# Fitting a minibinder to a BlaI/MecI/CopY family regulator

The surface covered by this binder was mostly helical: a hydrophobic patch of leucine, isoleucine, methionine and aromatic side chains, with lysines and arginine along one edge and a run of acidic residues along another. It belongs to a BlaI/MecI/CopY family transcriptional regulator from Ekhidna sp., and the sequence may represent just one domain.

Target sequence: MDRLTKAEEPIMKIIWDKGDVFVKEIVEDLPDGTPYNTVSSLVRILESKGMVGHKAFGRTHQYFPLVKRGEYRKHMLKNMIVDYFDGSYKGLLSQILEDEEVSQEEVNELKALLNKDS

Starting minibinder, 75 residues: QRELNREEASRVKIKLLDRVRRVDNGELDDEGMYASEEEQEEFRLFLDYIDRNGRFSGKIRFMFRMAYRLLSPNQ

Predicted structure:
């Protein structure tokens, strides 16, 4: 599942908030005045990524999320750990332990978190 | 206006990291990953604490900020 671009993110948020939505309704809710044709193109990109589906409504499509907001966010959190912290929560904690002066109390607390997985 | 002291910030840090751990390990489903409104406020206060006190490298601060956004349904 690919990360949403800066242009896609506000559109997808509106679709998650509204559920079933027409492009016209997305345009009305966007704060920056993005034109209809640009929003329509971005929604079709979201569809090609598998993020949204559509229902035919005459000649117009009503769009709905295929991926839940929680599913997307969980995937993005895992991707952050993979990309920045050697693929694991342990790598994240190791970097925190090495990155700053940590008190012995903090070391003990962070080590306790590591042990919860054992 | 409320500011965390050092001990409060440490406890909130551990709460945040534990939730990241549970998401990473698959212990939480999509709904269970979201922090409560009270926890979201604690996490926000923690972000203010680390900024105010110059804690952690930019990489680790970025991780905390992103975790806050992803664990908060309206962020």
């Amino acid at each position: 599942m690919d990360r949403l671009t800066k242009a896609e993110e506000p559109i997808m948020k509106i679709i998650w908030d509204k559920g079933d939505v027409f492009v016209k309704e997305i345009v009305e809710d966007l704060p920056d005045g993005t034109p209809y044709n640009t929003v329509s193109s971005l929604v079709r990109i979201l569809e090609s990524k598998g993020m949204v589906g559509h229902k035919a409504f005459g000649r117009t499509h009503q769009y709905f999320p295929l991926v839940k907001r929680g599913e997307y966010r969980k995937h993005m959190l895992k991707n952050m750990i993979v990309d920045y912290f050697d693929g694991s929560y342990k790598g994240l904690l190791s970097q925190i332990l090495e990155d700053e002066e940590v008190s012995q109390e903090e070391v003990n607390e962070l080590k306790a978190l590591l042990n919860k997985d054992s | 206006q409320r500011e965390l002291n050092r001990e409060e910030a440490s406890r909130v840090k551990i709460k945040l990291l534990d939730r990241v751990r549970r998401v990473d390990n698959g212990e939480l489903d999509d709904e269970g990953m979201y922090a409560s409104e009270e926890e979201q406020e604690e996490f926000r206060l923690f972000l203010d604490y680390i900024d105010r006190n110059g804690r952690f490298s930019g990489k680790i601060r970025f991780m905390f900020r992103m975790a806050y956004r992803l664990l908060s349904p309206n962020q």

Nothing was tested at the bench, so all structures and binding outcomes here are model predictions. Each design was made from, and compared with, the best one so far, called the template. Mutations always refer to the binder.

## Design 1: V23Y

Val23, in the binder's first helix, rested against target Lys74 and Leu77. With tyrosine there, the design ranked lower and was dropped. The prediction gave no reliable binding pose, but a plausible reading is that the ring was too bulky for a site that suited valine.

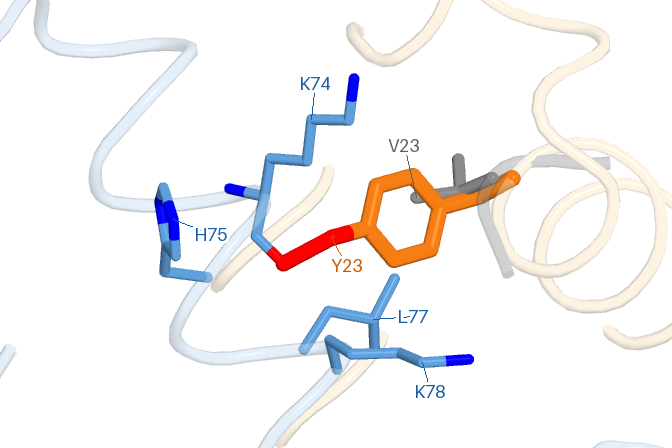
V23Y near target Lys74, Leu77 and Lys78, with the old side chain gray, the new one orange and target residues blue. Each close-up shows one of several predicted models, with close polar atoms joined by dashes; the text goes by what most predictions agree on, which may be fewer bonds.

## Design 2: Y34F and Q75K

Both positions lay in binder loops. Tyr34 touched target Gly70 and Arg73 and hydrogen-bonded to the Gly70 backbone, while binder Gln75 made a backbone hydrogen bond with target Lys13. Predicted binding was greatly reduced, and neither mutation was kept. The binder could not be placed with confidence. Losing the tyrosine hydroxyl may have removed an anchor, although the two changes were never separated.

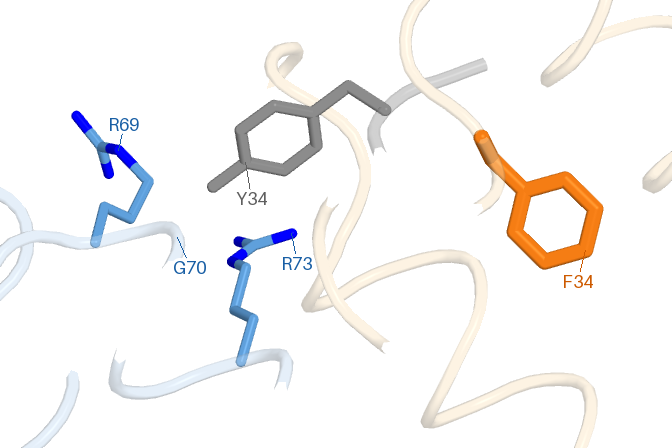
Y34F, overlaid on the template's pose, beside target Arg69, Gly70 and Arg73.

## Design 3: D29G

Asp29, in a binder loop, only grazed target Lys74. Glycine left predicted binding essentially unchanged, so the template stayed. Gly29 was just as peripheral, though binder Leu28 gained a backbone hydrogen bond with that lysine. The aspartate side chain apparently contributed little.

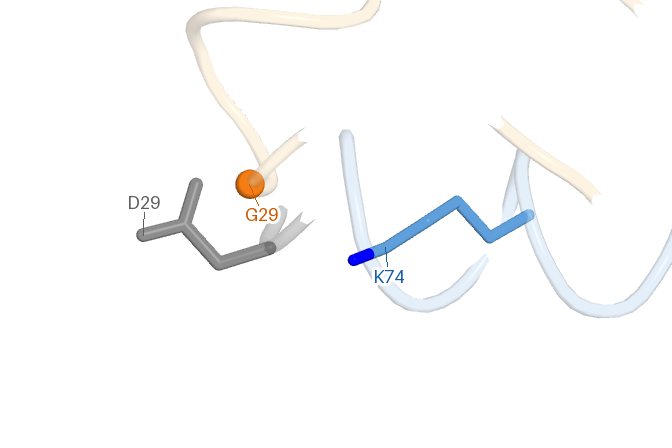
D29G next to target Lys74.

## Design 4: N25D and L70F

Binder Asn25, in helix 1, hydrogen-bonded to target Asp117, and Leu70, in binder helix 3, lay against target Arg73, Met76 and Leu77. The design ranked about level and was not adopted. Phe70 kept the same partners, Asp25 put a negative charge beside target Asp117, and binder Met33 lost contact with target Gly70. Both mutations may have been tolerated, or their effects may have cancelled.

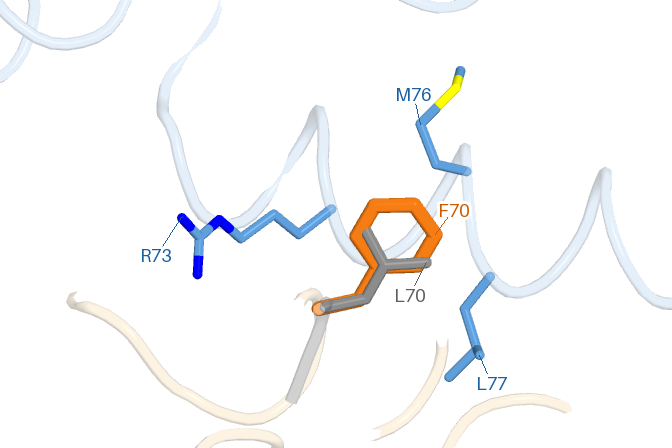
L70F with target Arg73, Met76 and Leu77.

## Design 5: R21D

Arg21, in binder helix 1, stretched across target Tyr89, Lys116 and Asp117, forming a salt bridge with the aspartate despite the lysine's nearby positive charge. The mutant came out behind in the prediction and was discarded. Asp21 reached only Tyr89, and binder Asn25 and Gln75 lost their hydrogen bonds to the target. A short acidic side chain probably could not span this site.

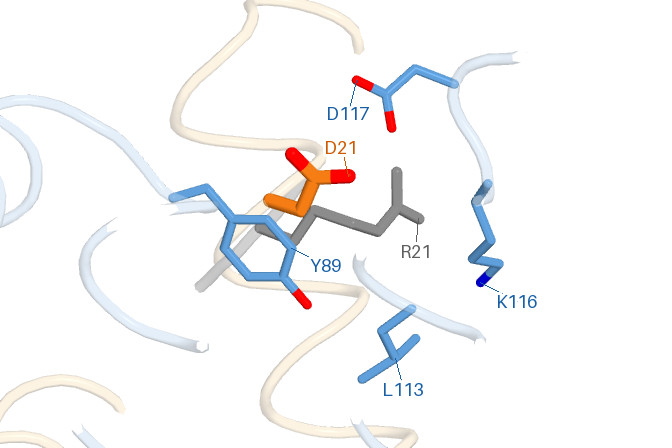
R21D among target Tyr89, Leu113, Lys116 and Asp117.

## Design 6: K13E and D24Y

In binder helix 1, Lys13 formed a salt bridge with target Glu106, and Asp24 touched target Ile81. This design was a better predicted binder and became the template.

Tyr24 spread over target Ile81, Ser88 and Tyr89 and hydrogen-bonded to the Gly87 backbone. Glu13 sat against the like-charged target Glu106, but binder Arg6 took over the salt bridge and also bonded to the backbone of target Glu101. Smaller shifts occurred in the binder's loops. Covering a hydrophobic surface with a ring in place of a carboxylate is an appealing explanation, though neither mutation was tested alone.

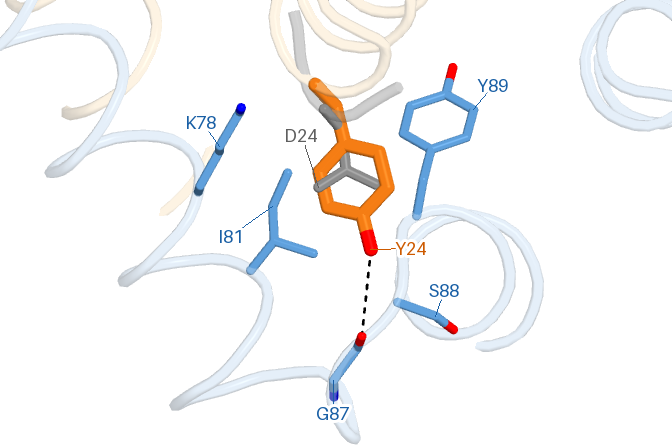
D24Y beside target Ile81, Gly87, Ser88 and Tyr89.

## Design 7: L17K

Leu17, in binder helix 1, nestled against target Leu93 and Ile96 and made a backbone hydrogen bond with Tyr89. The lysine version ranked far lower and was rejected. No dependable pose emerged, most likely because burying a charge among hydrophobic side chains means stripping away its water with nothing to compensate.

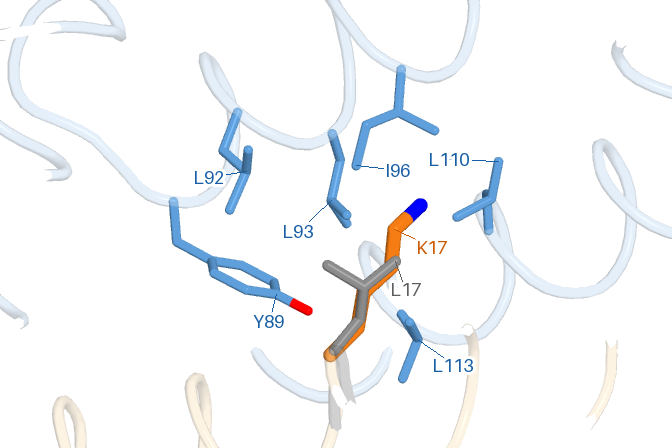
L17K, overlaid on the template's pose, among target Tyr89, Leu93, Ile96 and Leu113.

## Design 8: E13M, Y24F and N53H

Binder Glu13 lay against target Glu106, and binder Tyr24 covered target Ile81, Ser88 and Tyr89 while bonding to Gly87. Asn53, in binder helix 2, only brushed target Glu101. Predicted binding was about the same, and the template was retained.

Met13 still touched target Glu106, now joined by binder Ser10, and His53 had no consistent partner. Phe24 lost the hydrogen bond but kept the packing and added target Lys78, suggesting that the hydroxyl was dispensable.

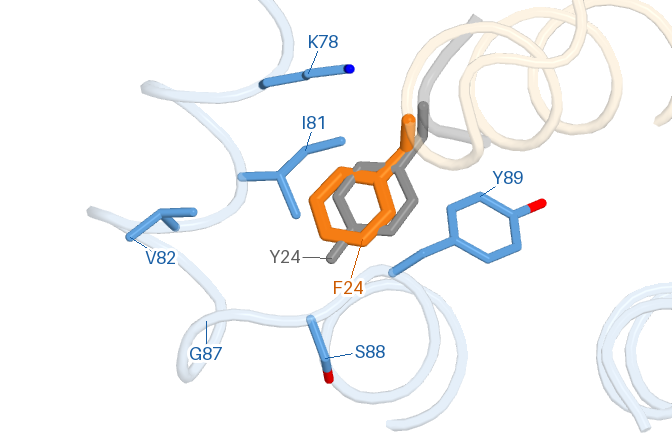
Y24F with target Lys78, Ile81, Gly87, Ser88 and Tyr89.

## Design 9: Y24I and P73Q

Binder Tyr24, on the target patch around Ile81 and Tyr89, was changed together with Pro73, a binder loop residue that scarcely reached target Arg73. The design came out even in the prediction and was not carried forward. Ile24 met target Leu77, Lys78 and Tyr89, while Gln73 stayed marginal. Position 24 seemed to accept a nonaromatic hydrophobic side chain too.

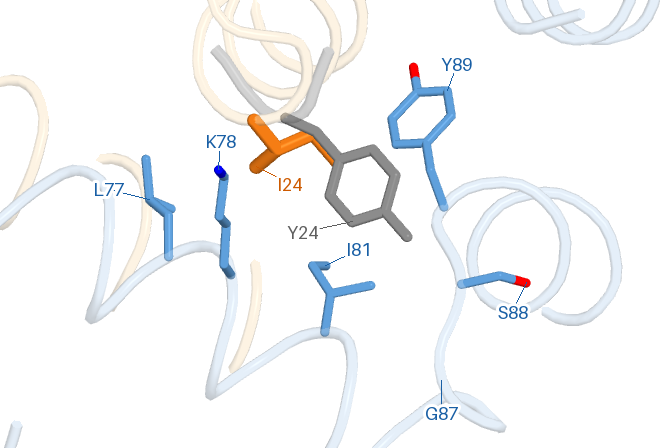
Y24I near target Leu77, Lys78, Ile81 and Tyr89.

## Design 10: E13M and M63L

Binder Glu13 faced target Glu106, and Met63, in binder helix 3, sat among target Met80, Phe85 and Leu92. The pair made no appreciable difference to predicted binding, so the template stood. Leu63 kept the same partners, and binder Met13 and Ser10 again engaged target Glu106. Leucine appeared to be an adequate hydrophobic substitute, and removing the like-charge pairing brought no evident benefit.

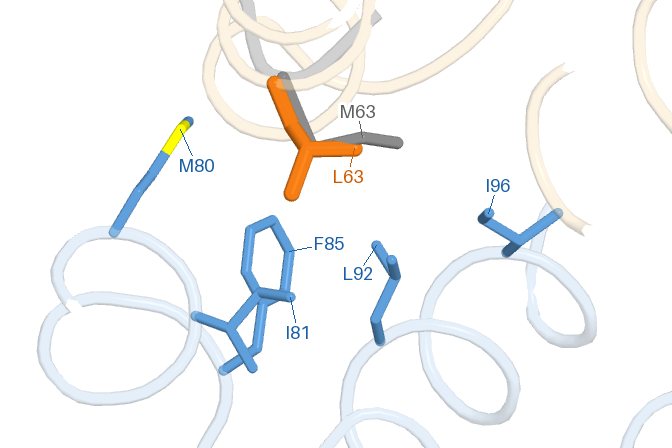
M63L against target Met80, Phe85 and Leu92.

## Design 11: M66E

Met66, in binder helix 3, leaned on target Met80. Glutamate improved predicted binding, and this design became the template. Glu66 still touched Met80 and added a salt bridge to target Arg3. Binder Phe62 also reached Met80, while binder Glu13 eased off target Glu106. Glutamate probably suited this spot because its methylene groups preserved the packing while its carboxylate found a charged partner.

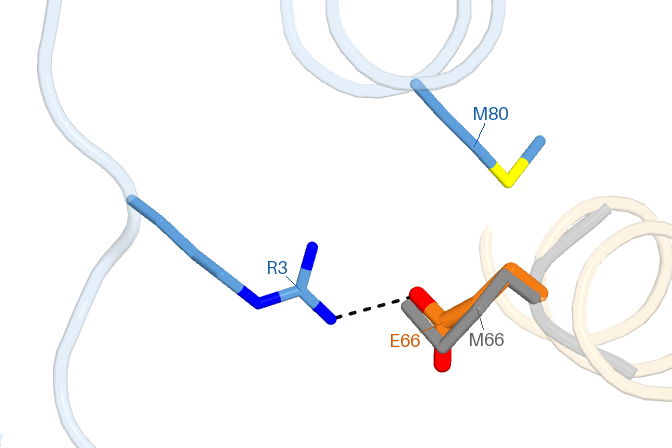
M66E with target Arg3 and Met80.

## Design 12: R21K

Binder Arg21 lay along target Tyr89 and Lys116 and paired with Asp117. With lysine, predicted binding was effectively unchanged, and the template kept arginine. Lys21 retained Tyr89 and hydrogen-bonded to the backbone of target Leu113 and Lys116. The salt bridge disappeared, as did the bond from binder Asn25 to target Asp117, so a long cationic side chain could apparently serve without either.

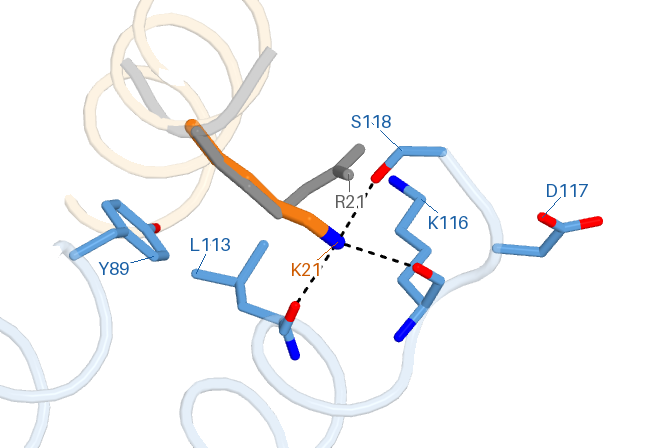
R21K beside target Tyr89, Leu113, Lys116 and Asp117.

## Design 13: L17K

This mutation recurred on the template carrying Glu66, where binder Leu17 still contacted target Tyr89, Leu93 and Ile96. It was again a much poorer predicted binder and was dropped. The complex could not be modelled reliably, suggesting that a salt bridge gained elsewhere could not pay for a charge in the hydrophobic core.

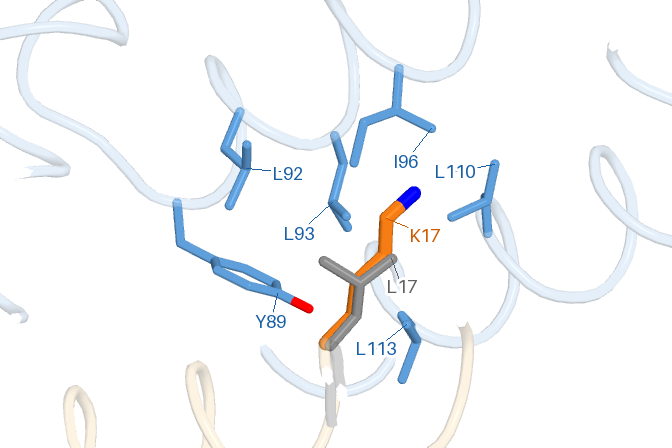
L17K, superimposed on the template's pose, near target Tyr89, Leu92, Leu93 and Ile96.

## Design 14: R6Y, E13Q and F56L

In binder helix 1, Arg6 bonded to the target Glu101 backbone and paired with Glu106, which binder Glu13 also approached. Binder loop residue Phe56 touched target Asp99 and made a backbone hydrogen bond with it. The design ranked lower and was set aside.

Tyr6 hydrogen-bonded to target Ser103 and Glu106, but Gln13 and Leu56 made only glancing contact. Binder Leu17 and Phe64 gained some packing, while Phe62 lost its hold on target Met80. A looser fit along the acidic edge may explain the result, though no single mutation can be blamed.

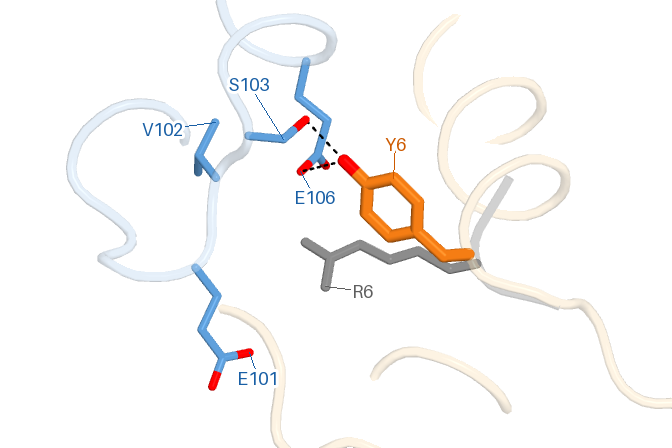
R6Y near target Glu101, Ser103 and Glu106.

## Design 15: R21L and R55Q

Binder Arg21 paired with target Asp117, while Arg55, in a binder loop, formed salt bridges with target Asp99, Glu101 and Glu106. This design came out far behind in the prediction and was not kept. Leu21 rested on target Tyr89 and Leu113, Gln55 hardly reached Glu101, and binder Asn25 and Phe62 lost contacts as well. Removing two positive charges that faced acidic residues was the likely cause, with each one's share unknown.

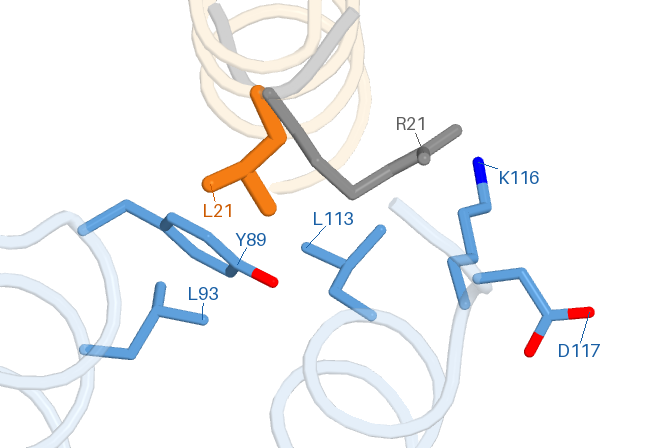
R21L among target Tyr89, Leu113, Lys116 and Asp117.

## Design 16: D29G, M33I and N53H

Binder loop residue Met33 lay against target Gly70, Arg73 and Lys74, whereas binder Asp29 and Asn53 only skimmed target Lys74 and Glu101, respectively. The combination ranked higher and became the template.

The contacts were essentially as before and did not explain the gain. D29G alone and N53H in combination had made no difference earlier, which hints at Ile33, but those templates differed and M33I was never isolated.

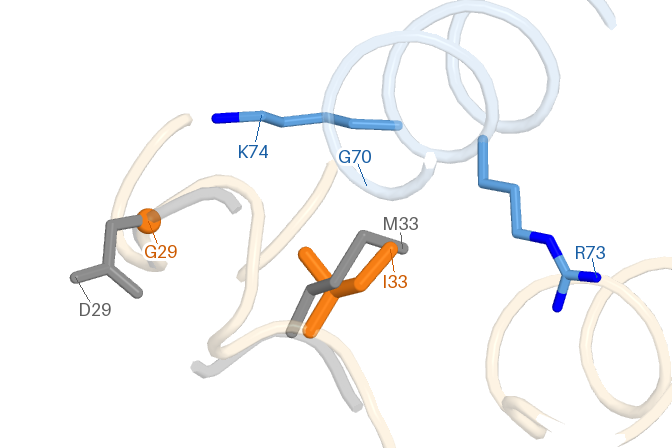
M33I and D29G beside target Gly70, Arg73 and Lys74.

## Design 17: R21F and R55K

Binder Arg21 spanned target Tyr89, Lys116 and Asp117, and binder Arg55 engaged target Asp99, Glu101 and Glu106. Predicted binding was reduced, so both arginines stayed. Phe21 touched Tyr89 and Lys116 without polar bonds, and Lys55 paired only with Glu106. Binder Ile14 and Asn25 also lost contacts. The retained charge at 55 might explain why the setback was smaller than in design 15, although position 21 differed too.

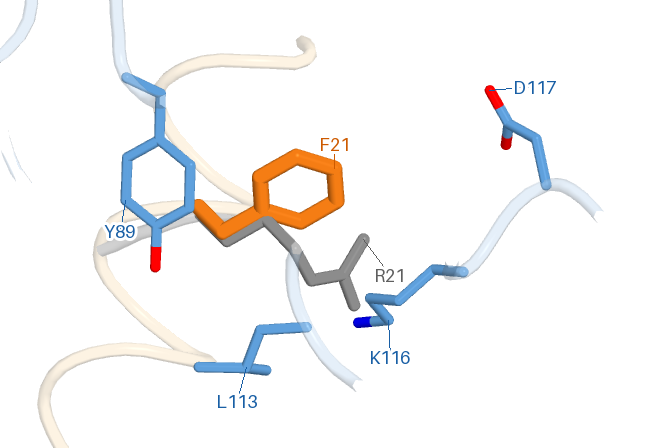
R21F with target Tyr89, Leu113, Lys116 and Asp117.

## Design 18: E3R and R11A

Neither Glu3, in the binder's N-terminal loop, nor Arg11, in its first helix, had a lasting contact with the target. The design ranked about equal to the template and was not adopted. The new side chains found no regular partners either, presumably because both positions lay outside the interface.

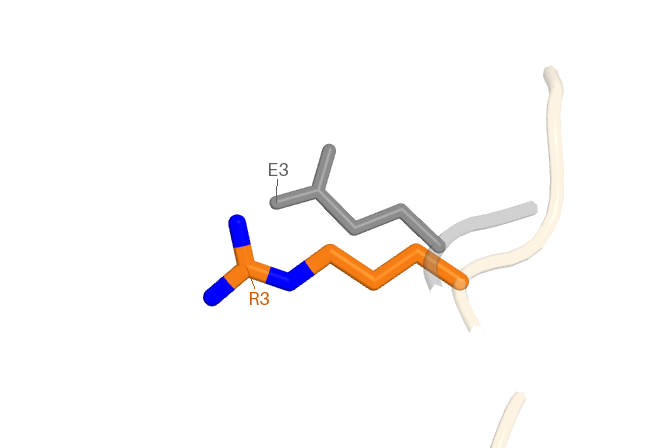
E3R, with no target residue near enough to be drawn.

## The final design and what the target wants

Design 16 was the best overall and a far better predicted binder than the start, with a confidently modelled interface. It carried K13E, D24Y, D29G, M33I, N53H and M66E.

Final sequence: QRELNREEASRVEIKLLDRVRRVYNGELGDEGIYASEEEQEEFRLFLDYIDRHGRFSGKIRFMFREAYRLLSPNQ

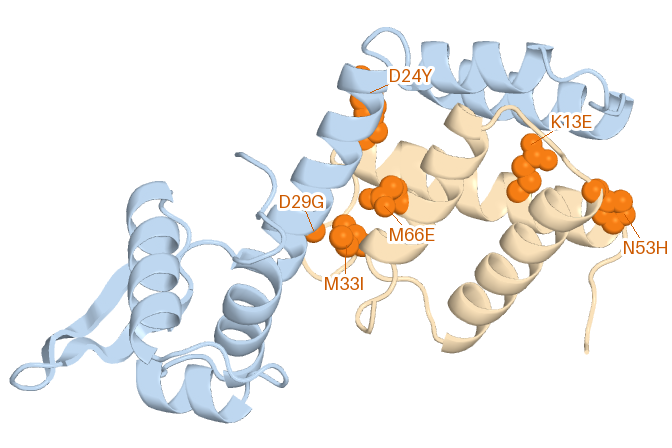
The final complex, with the target pale blue, the binder pale orange and side chains that differ from the start as orange spheres.

The predictions favored a hydrophobic center, with binder Ile14, Leu17, Val20, Ile60, Met63 and Leu70 covering the target's nonpolar helical faces. Leucine at 63 and phenylalanine at 70 appeared tolerable. Binder position 23 did better with compact valine than with tyrosine, whereas 24 accommodated tyrosine, phenylalanine or isoleucine. Binder Ile33 and Tyr34 covered the region around target Gly70 and Arg73.

Around that center, the predictions favored matched charges: arginine or lysine at binder position 21 near the target's C-terminus, arginine at 55 facing target Asp99, Glu101 and Glu106, and glutamate at 66 facing target Arg3. They argued most clearly against lysine at 17, a bulky ring at 23 and aspartate at 21. Replacing binder Arg6, Tyr34, Arg55 or Phe56 also looked risky, although that evidence came only from combined mutations.